Mutating a minibinder against a Chloroflexota CoA-binding protein

The target is a CoA-binding domain-containing protein from Chloroflexota, possibly just one domain of it. The site spans largely hydrophobic strands and the helices and loops beside them.

Target sequence: MLQAKTIAVVGISEREDRASNYVSDYMQSEGYKIYPVNPNIDGWFGLKSHESIEDVPGKVDIVDVFRRSSNVMPVAKDAVAAGAKVLWLQQGIVNYEAAAFALNKGLTVVMDSCIMVEHKSMKLGL

Starting binder, 63 residues: NKLYDEVKEEVKTANTPESLQKLSKLLVLFPAEIEKKGSSKKTKREYKRFKRIQIRRVFRLLQ

Predicted complex (target, then binder):
Amino acid sequence: MLQAKTIAVVGISEREDRASNYVSDYMQSEGYKIYPVNPNIDGWFGLKSHESIEDVPGKVDIVDVFRRSSNVMPVAKDAVAAGAKVLWLQQGIVNYEAAAFALNKGLTVVMDSCIMVEHKSMKLGL
Amino acid sequence: NKLYDEVKEEVKTANTPESLQKLSKLLVLFPAEIEKKGSSKKTKREYKRFKRIQIRRVFRLLQ
Repeated sequence: MLQAKTIAVVGISEREDRASNYVSDYMQSEGYKIYPVNPNIDGWFGLKSHESIEDVPGKVDIVDVFRRSSNVMPVAKDAVAAGAKVLWLQQGIVNYEAAAFALNKGLTVVMDSCIMVEHKSMKLGL
Repeated sequence: NKLYDEVKEEVKTANTPESLQKLSKLLVLFPAEIEKKGSSKKTKREYKRFKRIQIRRVFRLLQ
């Protein structure tokens, strides 16, 4: 692979005490390209925040979701439409209907998991 | 469970997008049953193992 892997982070926050902030900071430090996606903020540490996944200028490998479980289905639809490979629902976020929808459209779905924790675990061989 | 049996065999030998899809589908269906308990300790360990396999494959496929 000659290109960095890309993560569209839906519901990203600039607040340092929020998982959506420090998890995204960790993944960026590990070499992933972050596309902030949150209509409620203008930017994320110098990066433009896009209103939706469709506005992201480039391919999206992972859609990383920090939204209430009841609001996941629209994100899953957007992830499918954008041609994402993975729909990742962060820890505490569970939506079986959205997961089934994305799976039926060919996406891989990871649910109720922190991508930072799992990435650290993989690097340590655990 | 037919899906369970398929996944159990495929994780031994296959590392394909199709096998990852089946594994992912299994993991979506099982969390609710794990929460109900019963002989749940053994089921929880199997779920954790399958989830670890899924996640390792996800990161490898993104390489």

However plausible they seem, all structures and binding effects here are computed, not measured. Each candidate mutates the binder that is best so far, called the parent.

1. Q: Binder Phe59, in helix 3, packs against target Trp88, Ile115, Glu118, His119 and Met122. Is p.Phe59His a neutral change for binding?

A: No, it is predicted to be detrimental, and the parent stays. His59 keeps the Met122 contact and hydrogen-bonds to the Glu118 backbone, but the pose shifts and helix 2 loses contacts. This pocket probably prefers a larger, less polar ring.

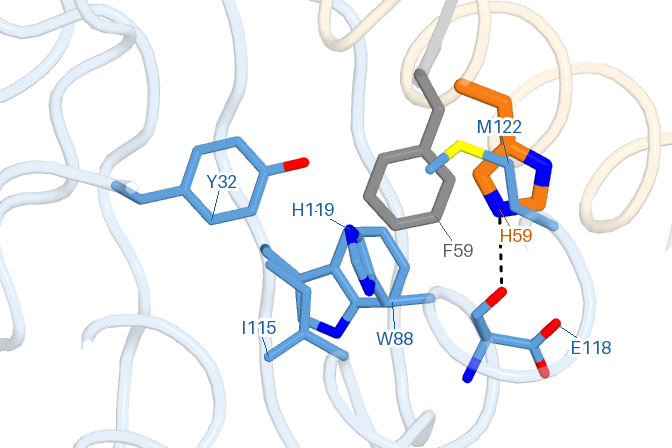
Mutation p.Phe59His near target Trp88, Ile115 and Met122, with the old side chain gray, the new one orange and target residues blue. Throughout, dashed lines are the polar contacts of just the one model drawn; the discussion ignores those that don't recur across predictions.

2. Q: Binder Leu62, ending helix 3, touches target Ile62, and its backbone hydrogen-bonds to target Lys5. Does p.Leu62Phe compromise recognition?

A: No, predicted recognition is about the same, so the parent stays. Phe62 loses the hydrogen bond but spreads over target Lys5, Asp61, Ile62 and Val86, perhaps an even trade.

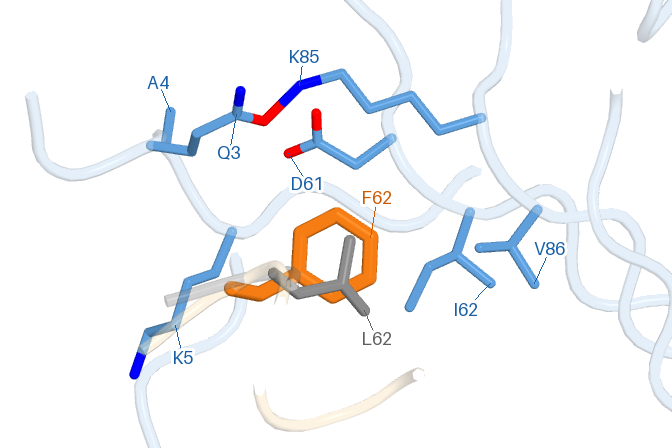
Mutation p.Leu62Phe beside target Lys5, Asp61, Ile62 and Val86.

3. Q: Binder Leu20, in helix 2, touches target Thr108, while Ile55, in helix 3, rests on target Trp88, Val110 and Glu118. Do p.Leu20Thr and p.Ile55Arg reduce the binder's hold?

A: Yes, the predicted hold is greatly reduced, and both are discarded. The binder can no longer be placed reliably. A charge on the hydrophobic strands is a plausible cause, though this pair cannot separate the two mutations.

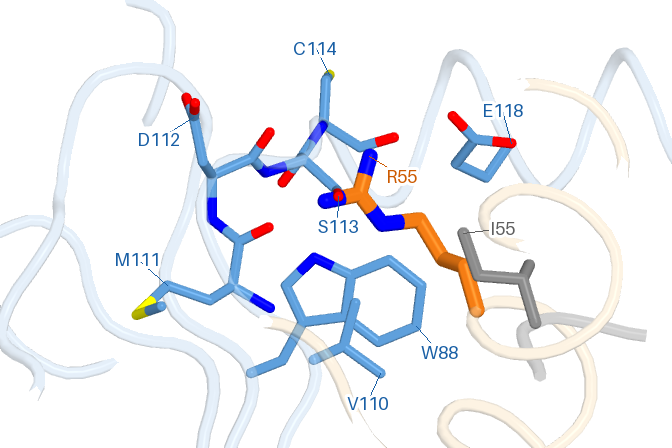
Mutation p.Ile55Arg, overlaid on the parent's pose, near target Trp88, Val110 and Glu118.

4. Q: Binder Ala32, in helix 2, has no stable contact, and Arg56, in helix 3, hydrogen-bonds to the backbone of target Leu126. Do p.Ala32Met and p.Arg56Leu undermine what the parent does well?

A: Yes, they undermine predicted binding and are dropped. Met32 reaches target Tyr96 and Leu56 meets target Met122. This packing may not repay the lost hydrogen bond, but neither mutation is tested alone.

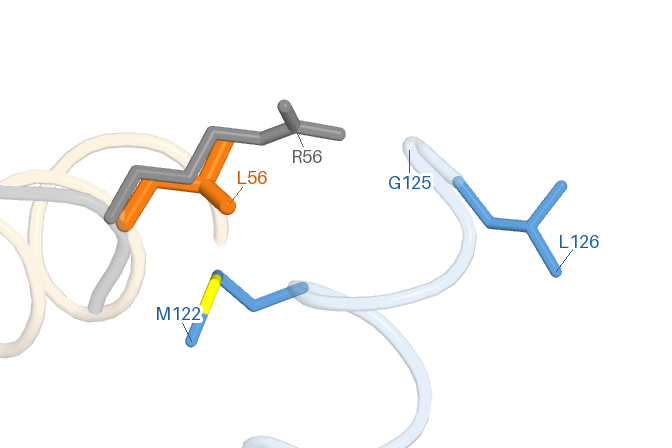
Mutation p.Arg56Leu near target Met122, Gly125 and Leu126.

5. Q: Binder Val28, in helix 2, lies against target Ala99 and Leu103, and Arg56 bonds to target Leu126. How do p.Val28Leu and p.Arg56Val affect the thermodynamic favourability of binding?

A: It is predicted to go down, so the parent stays. Leu28 adds a contact with target Tyr96, while Val56 makes no lasting contact. Valine's poor helix propensity could contribute, as could crowding by the larger leucine.

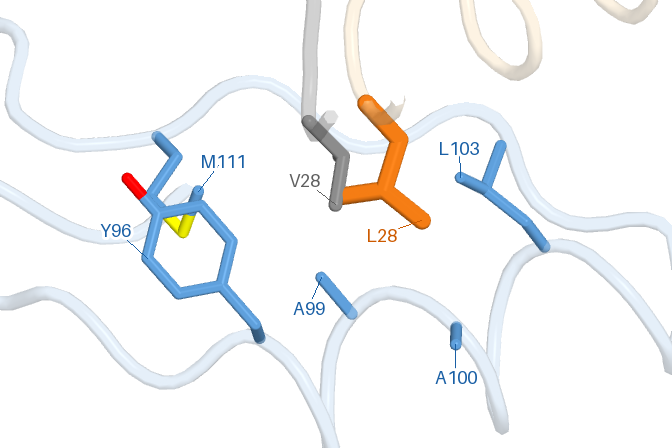
Mutation p.Val28Leu facing target Tyr96, Ala99 and Leu103.

6. Q: Binder Lys51, in helix 3, hydrogen-bonds to target Ser113 and the backbones of Met111 and Asp112. Is p.Lys51Tyr neutral for binding?

A: No, it is predicted to be highly detrimental and is dropped. Tyr51 keeps the Met111 and Ser113 bonds but loses Asp112. Helix 2 gains contacts around target Thr108, while binder Pro31 leaves target Tyr96. The ring may fit this loop awkwardly, although the contacts hardly explain so large a loss.

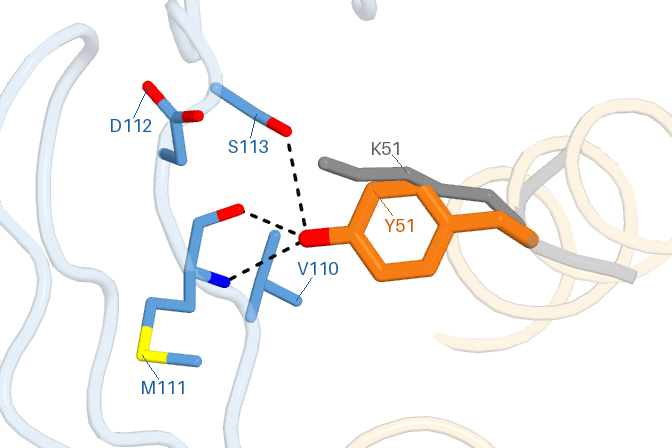
Mutation p.Lys51Tyr beside target Met111, Asp112 and Ser113.

7. Q: Binder Ile55 covers target Trp88, Val110 and Glu118. Does p.Ile55Lys reduce how well the binder holds on?

A: Yes, the modelled hold is much weaker, and the parent stays. As with arginine, no dependable binding arrangement emerges. This single mutation suggests that the patch needs a hydrophobic partner, despite the nearby negative charge of Glu118.

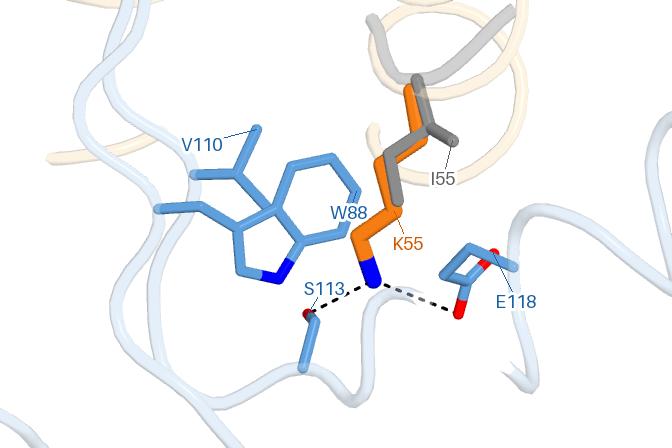
Mutation p.Ile55Lys near target Trp88, Val110 and Glu118.

8. Q: Binder Gln21, in helix 2, hydrogen-bonds to the backbone of target Leu103, and Arg52, in helix 3, has no consistent partner. Do p.Gln21Ile and p.Arg52Phe undermine the parent's strengths?

A: No, the candidate keeps pace in the predictions, without replacing the parent. Ile21 lies along target Gly106, Leu107 and Thr108, and Phe52 meets target Met122. New packing seems to offset lost hydrogen bonds to target Leu103, Asp112 and Leu126.

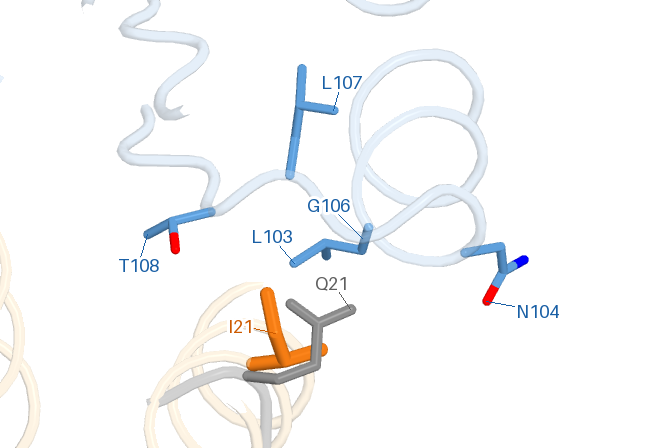
Mutation p.Gln21Ile beside target Leu103, Gly106, Leu107 and Thr108.

9. Q: Binder Pro31, in helix 2, touches target Tyr96. Does p.Pro31Ala compromise recognition?

A: No, predicted recognition improves greatly, and this becomes the parent. Ala31 still touches Tyr96 and now hydrogen-bonds to it through its own backbone. Binder Ser24 engages target Thr108 and the Val109 backbone, and binder Gln21 meets target Gly106. Proline disrupts helical hydrogen bonding, so removing it probably lets helix 2 settle against the target.

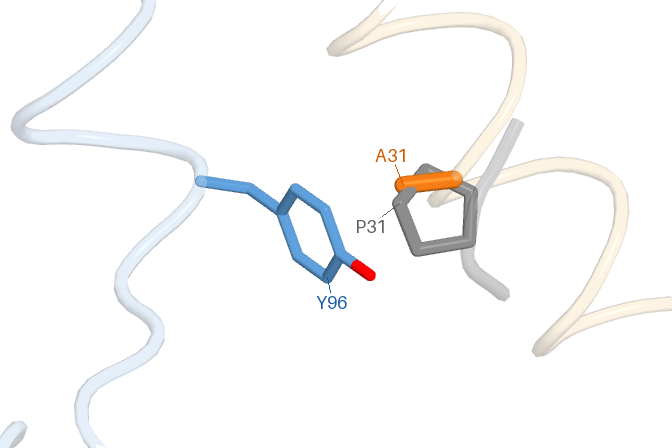
Mutation p.Pro31Ala next to target Tyr96.

10. Q: Binder Gln21 contacts target Leu103 and Gly106, and Val58, in helix 3, touches target Val86. How do p.Gln21Asn and p.Val58Ile affect the favourability of binding?

A: It is computed to go up, and both are carried forward. Asn21 hydrogen-bonds to the backbones of target Leu103, Gly106 and Leu107, and its own backbone bonds to Thr108. Ile58 packs against target Thr108 as binder Leu20 loses that contact. The shorter amide appears well suited to the backbone exposed where the target helix ends, though either mutation could supply the gain.

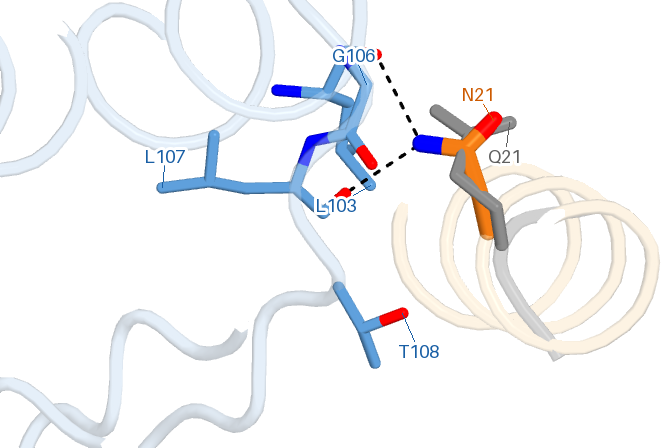
Mutation p.Gln21Asn among target Leu103, Gly106, Leu107 and Thr108.

11. Q: Binder Val11, in helix 1, makes no persistent target contact. Is p.Val11Ala neutral for binding?

A: Yes, it is predicted to be roughly neutral, and the parent stays. Ala11 finds no partner either, presumably because it lies away from the interface.

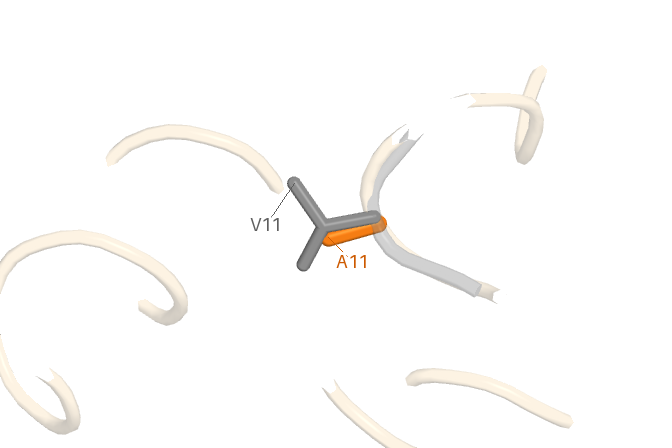
Mutation p.Val11Ala, with no target residue close enough to draw.

12. Q: Binder Ala32 now touches target Tyr96, and Gln54, in helix 3, hydrogen-bonds to the backbone of target Val109. Do p.Ala32Trp and p.Gln54Leu compromise recognition?

A: No, modelled recognition improves, and both enter the parent. Trp32 lies against Tyr96, Leu54 exchanges the hydrogen bond for packing on target Thr108, and binder Ile58 adds target Val86. Greater hydrophobic burial is a likely reason, with each mutation's share unknown.

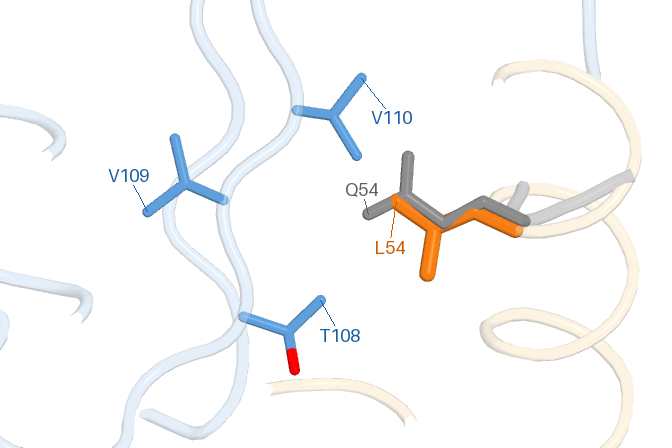
Mutation p.Gln54Leu beside target Thr108, Val109 and Val110.

13. Q: Binder Leu20 only grazes target Thr108, while Arg56 bonds to target Ser121 and Leu126 and leans on Met122. Do p.Leu20Ala and p.Arg56Met loosen the hold?

A: No, the expected hold is about the same, and the parent stays. Ala20 still skims Thr108, Met56 has no stable contact, and binder Leu54 loses its packing. Arginine's bonds therefore seem dispensable here, which cautions against blaming candidates 4 and 5 on their loss alone.

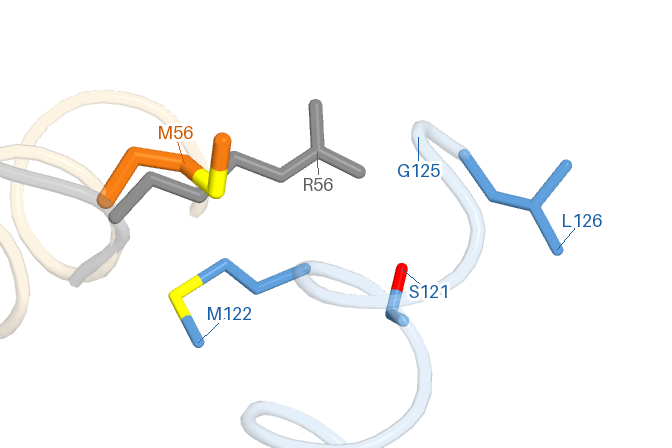
Mutation p.Arg56Met near target Ser121, Met122 and Leu126.

14. Q: Binder Phe59 still sits among target Trp88, Ile115, Glu118, His119 and Met122. Does p.Phe59Lys undermine what the parent does well?

A: Yes, it severely undermines predicted binding and is discarded. Lys59 retains only Met122, and binder Arg52 and Arg56 lose their bonds to target Ser121. Like histidine, a flexible, charged chain probably cannot replace the nonpolar ring.

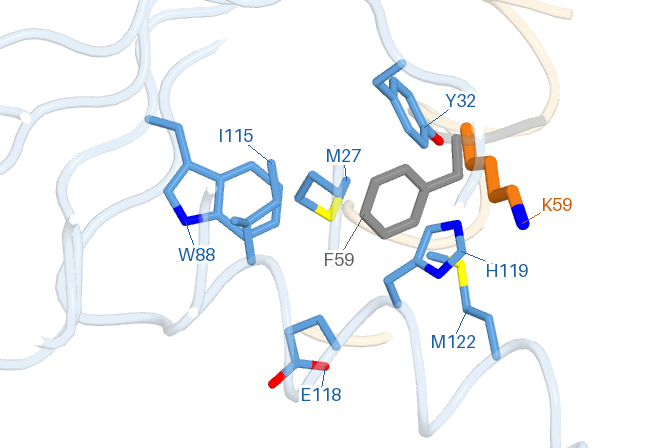
Mutation p.Phe59Lys among target Trp88, Ile115, His119 and Met122.

15. Q: Binder Lys25, in helix 2, touches target Leu103, and Lys51 bonds to target Met111, Asp112 and Ser113. How do p.Lys25Arg and p.Lys51Ala affect the favourability of binding?

A: It is predicted to be essentially unaffected, so neither is kept. Arg25 adds hydrogen bonds to target Asn104 and the Leu103 backbone, while Ala51 lets go of the loop. Either these changes cancel, or position 51 tolerates a small residue better than a bulky tyrosine.

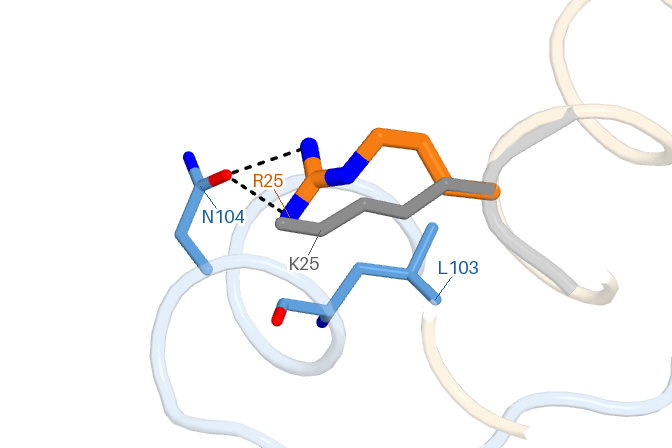
Mutation p.Lys25Arg beside target Leu103 and Asn104.

16. Q: Binder Ala31 touches and hydrogen-bonds to target Tyr96, while Glu33, also in helix 2, has no regular partner. Are p.Ala31Gly and p.Glu33Gln neutral for binding?

A: Yes, they are predicted to be about neutral, and the parent stays. Gly31 loses the packing but keeps the backbone bond, and Gln33 stays unengaged. This suggests that removing proline matters more than alanine's methyl group.

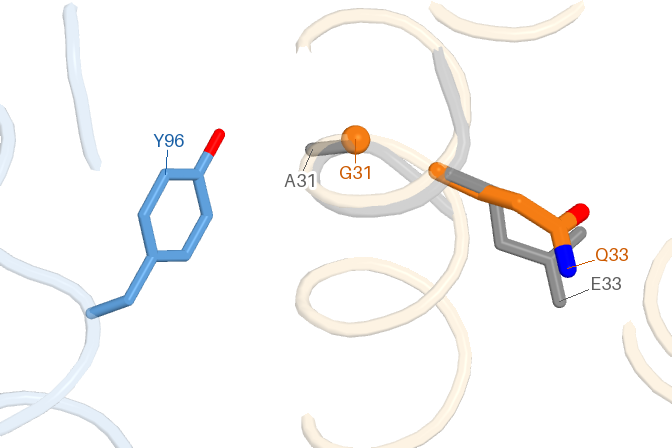
Mutations p.Ala31Gly and p.Glu33Gln with target Tyr96.

The best design is candidate 12, which is predicted to bind far better than the start and has a confidently modelled interface. It carries p.Gln21Asn, p.Pro31Ala, p.Ala32Trp, p.Gln54Leu and p.Val58Ile.

Final sequence: NKLYDEVKEEVKTANTPESLNKLSKLLVLFAWEIEKKGSSKKTKREYKRFKRILIRRIFRLLQ

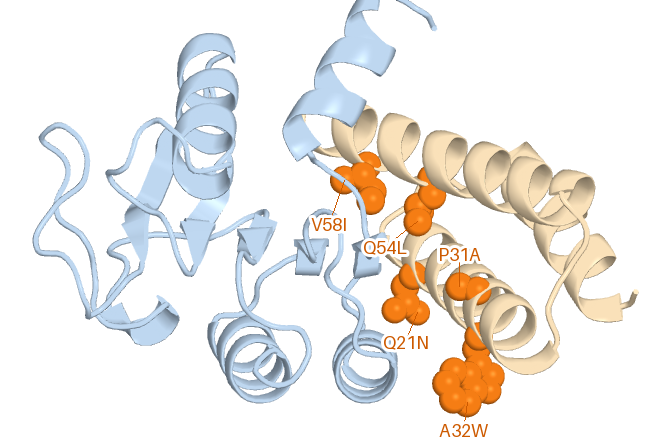
The final complex, with the target pale blue, the binder pale orange and side chains that differ from the start as orange spheres.

The predictions favour a hydrophobic face on binder helix 3, with Phe59 in the pocket around target Trp88 and Ile55 over target Val110. On helix 2, they favour a small residue other than proline at position 31, beside target Tyr96. Supported only as pairs are a short amide at binder position 21 with isoleucine at 58, and a large aromatic at 32 with leucine at 54. Binder Lys51 and Arg56 supply hydrogen bonds, although each can be replaced in some combinations. The predictions argue against positive charge at 55, polar or charged residues at 59, and tyrosine at 51.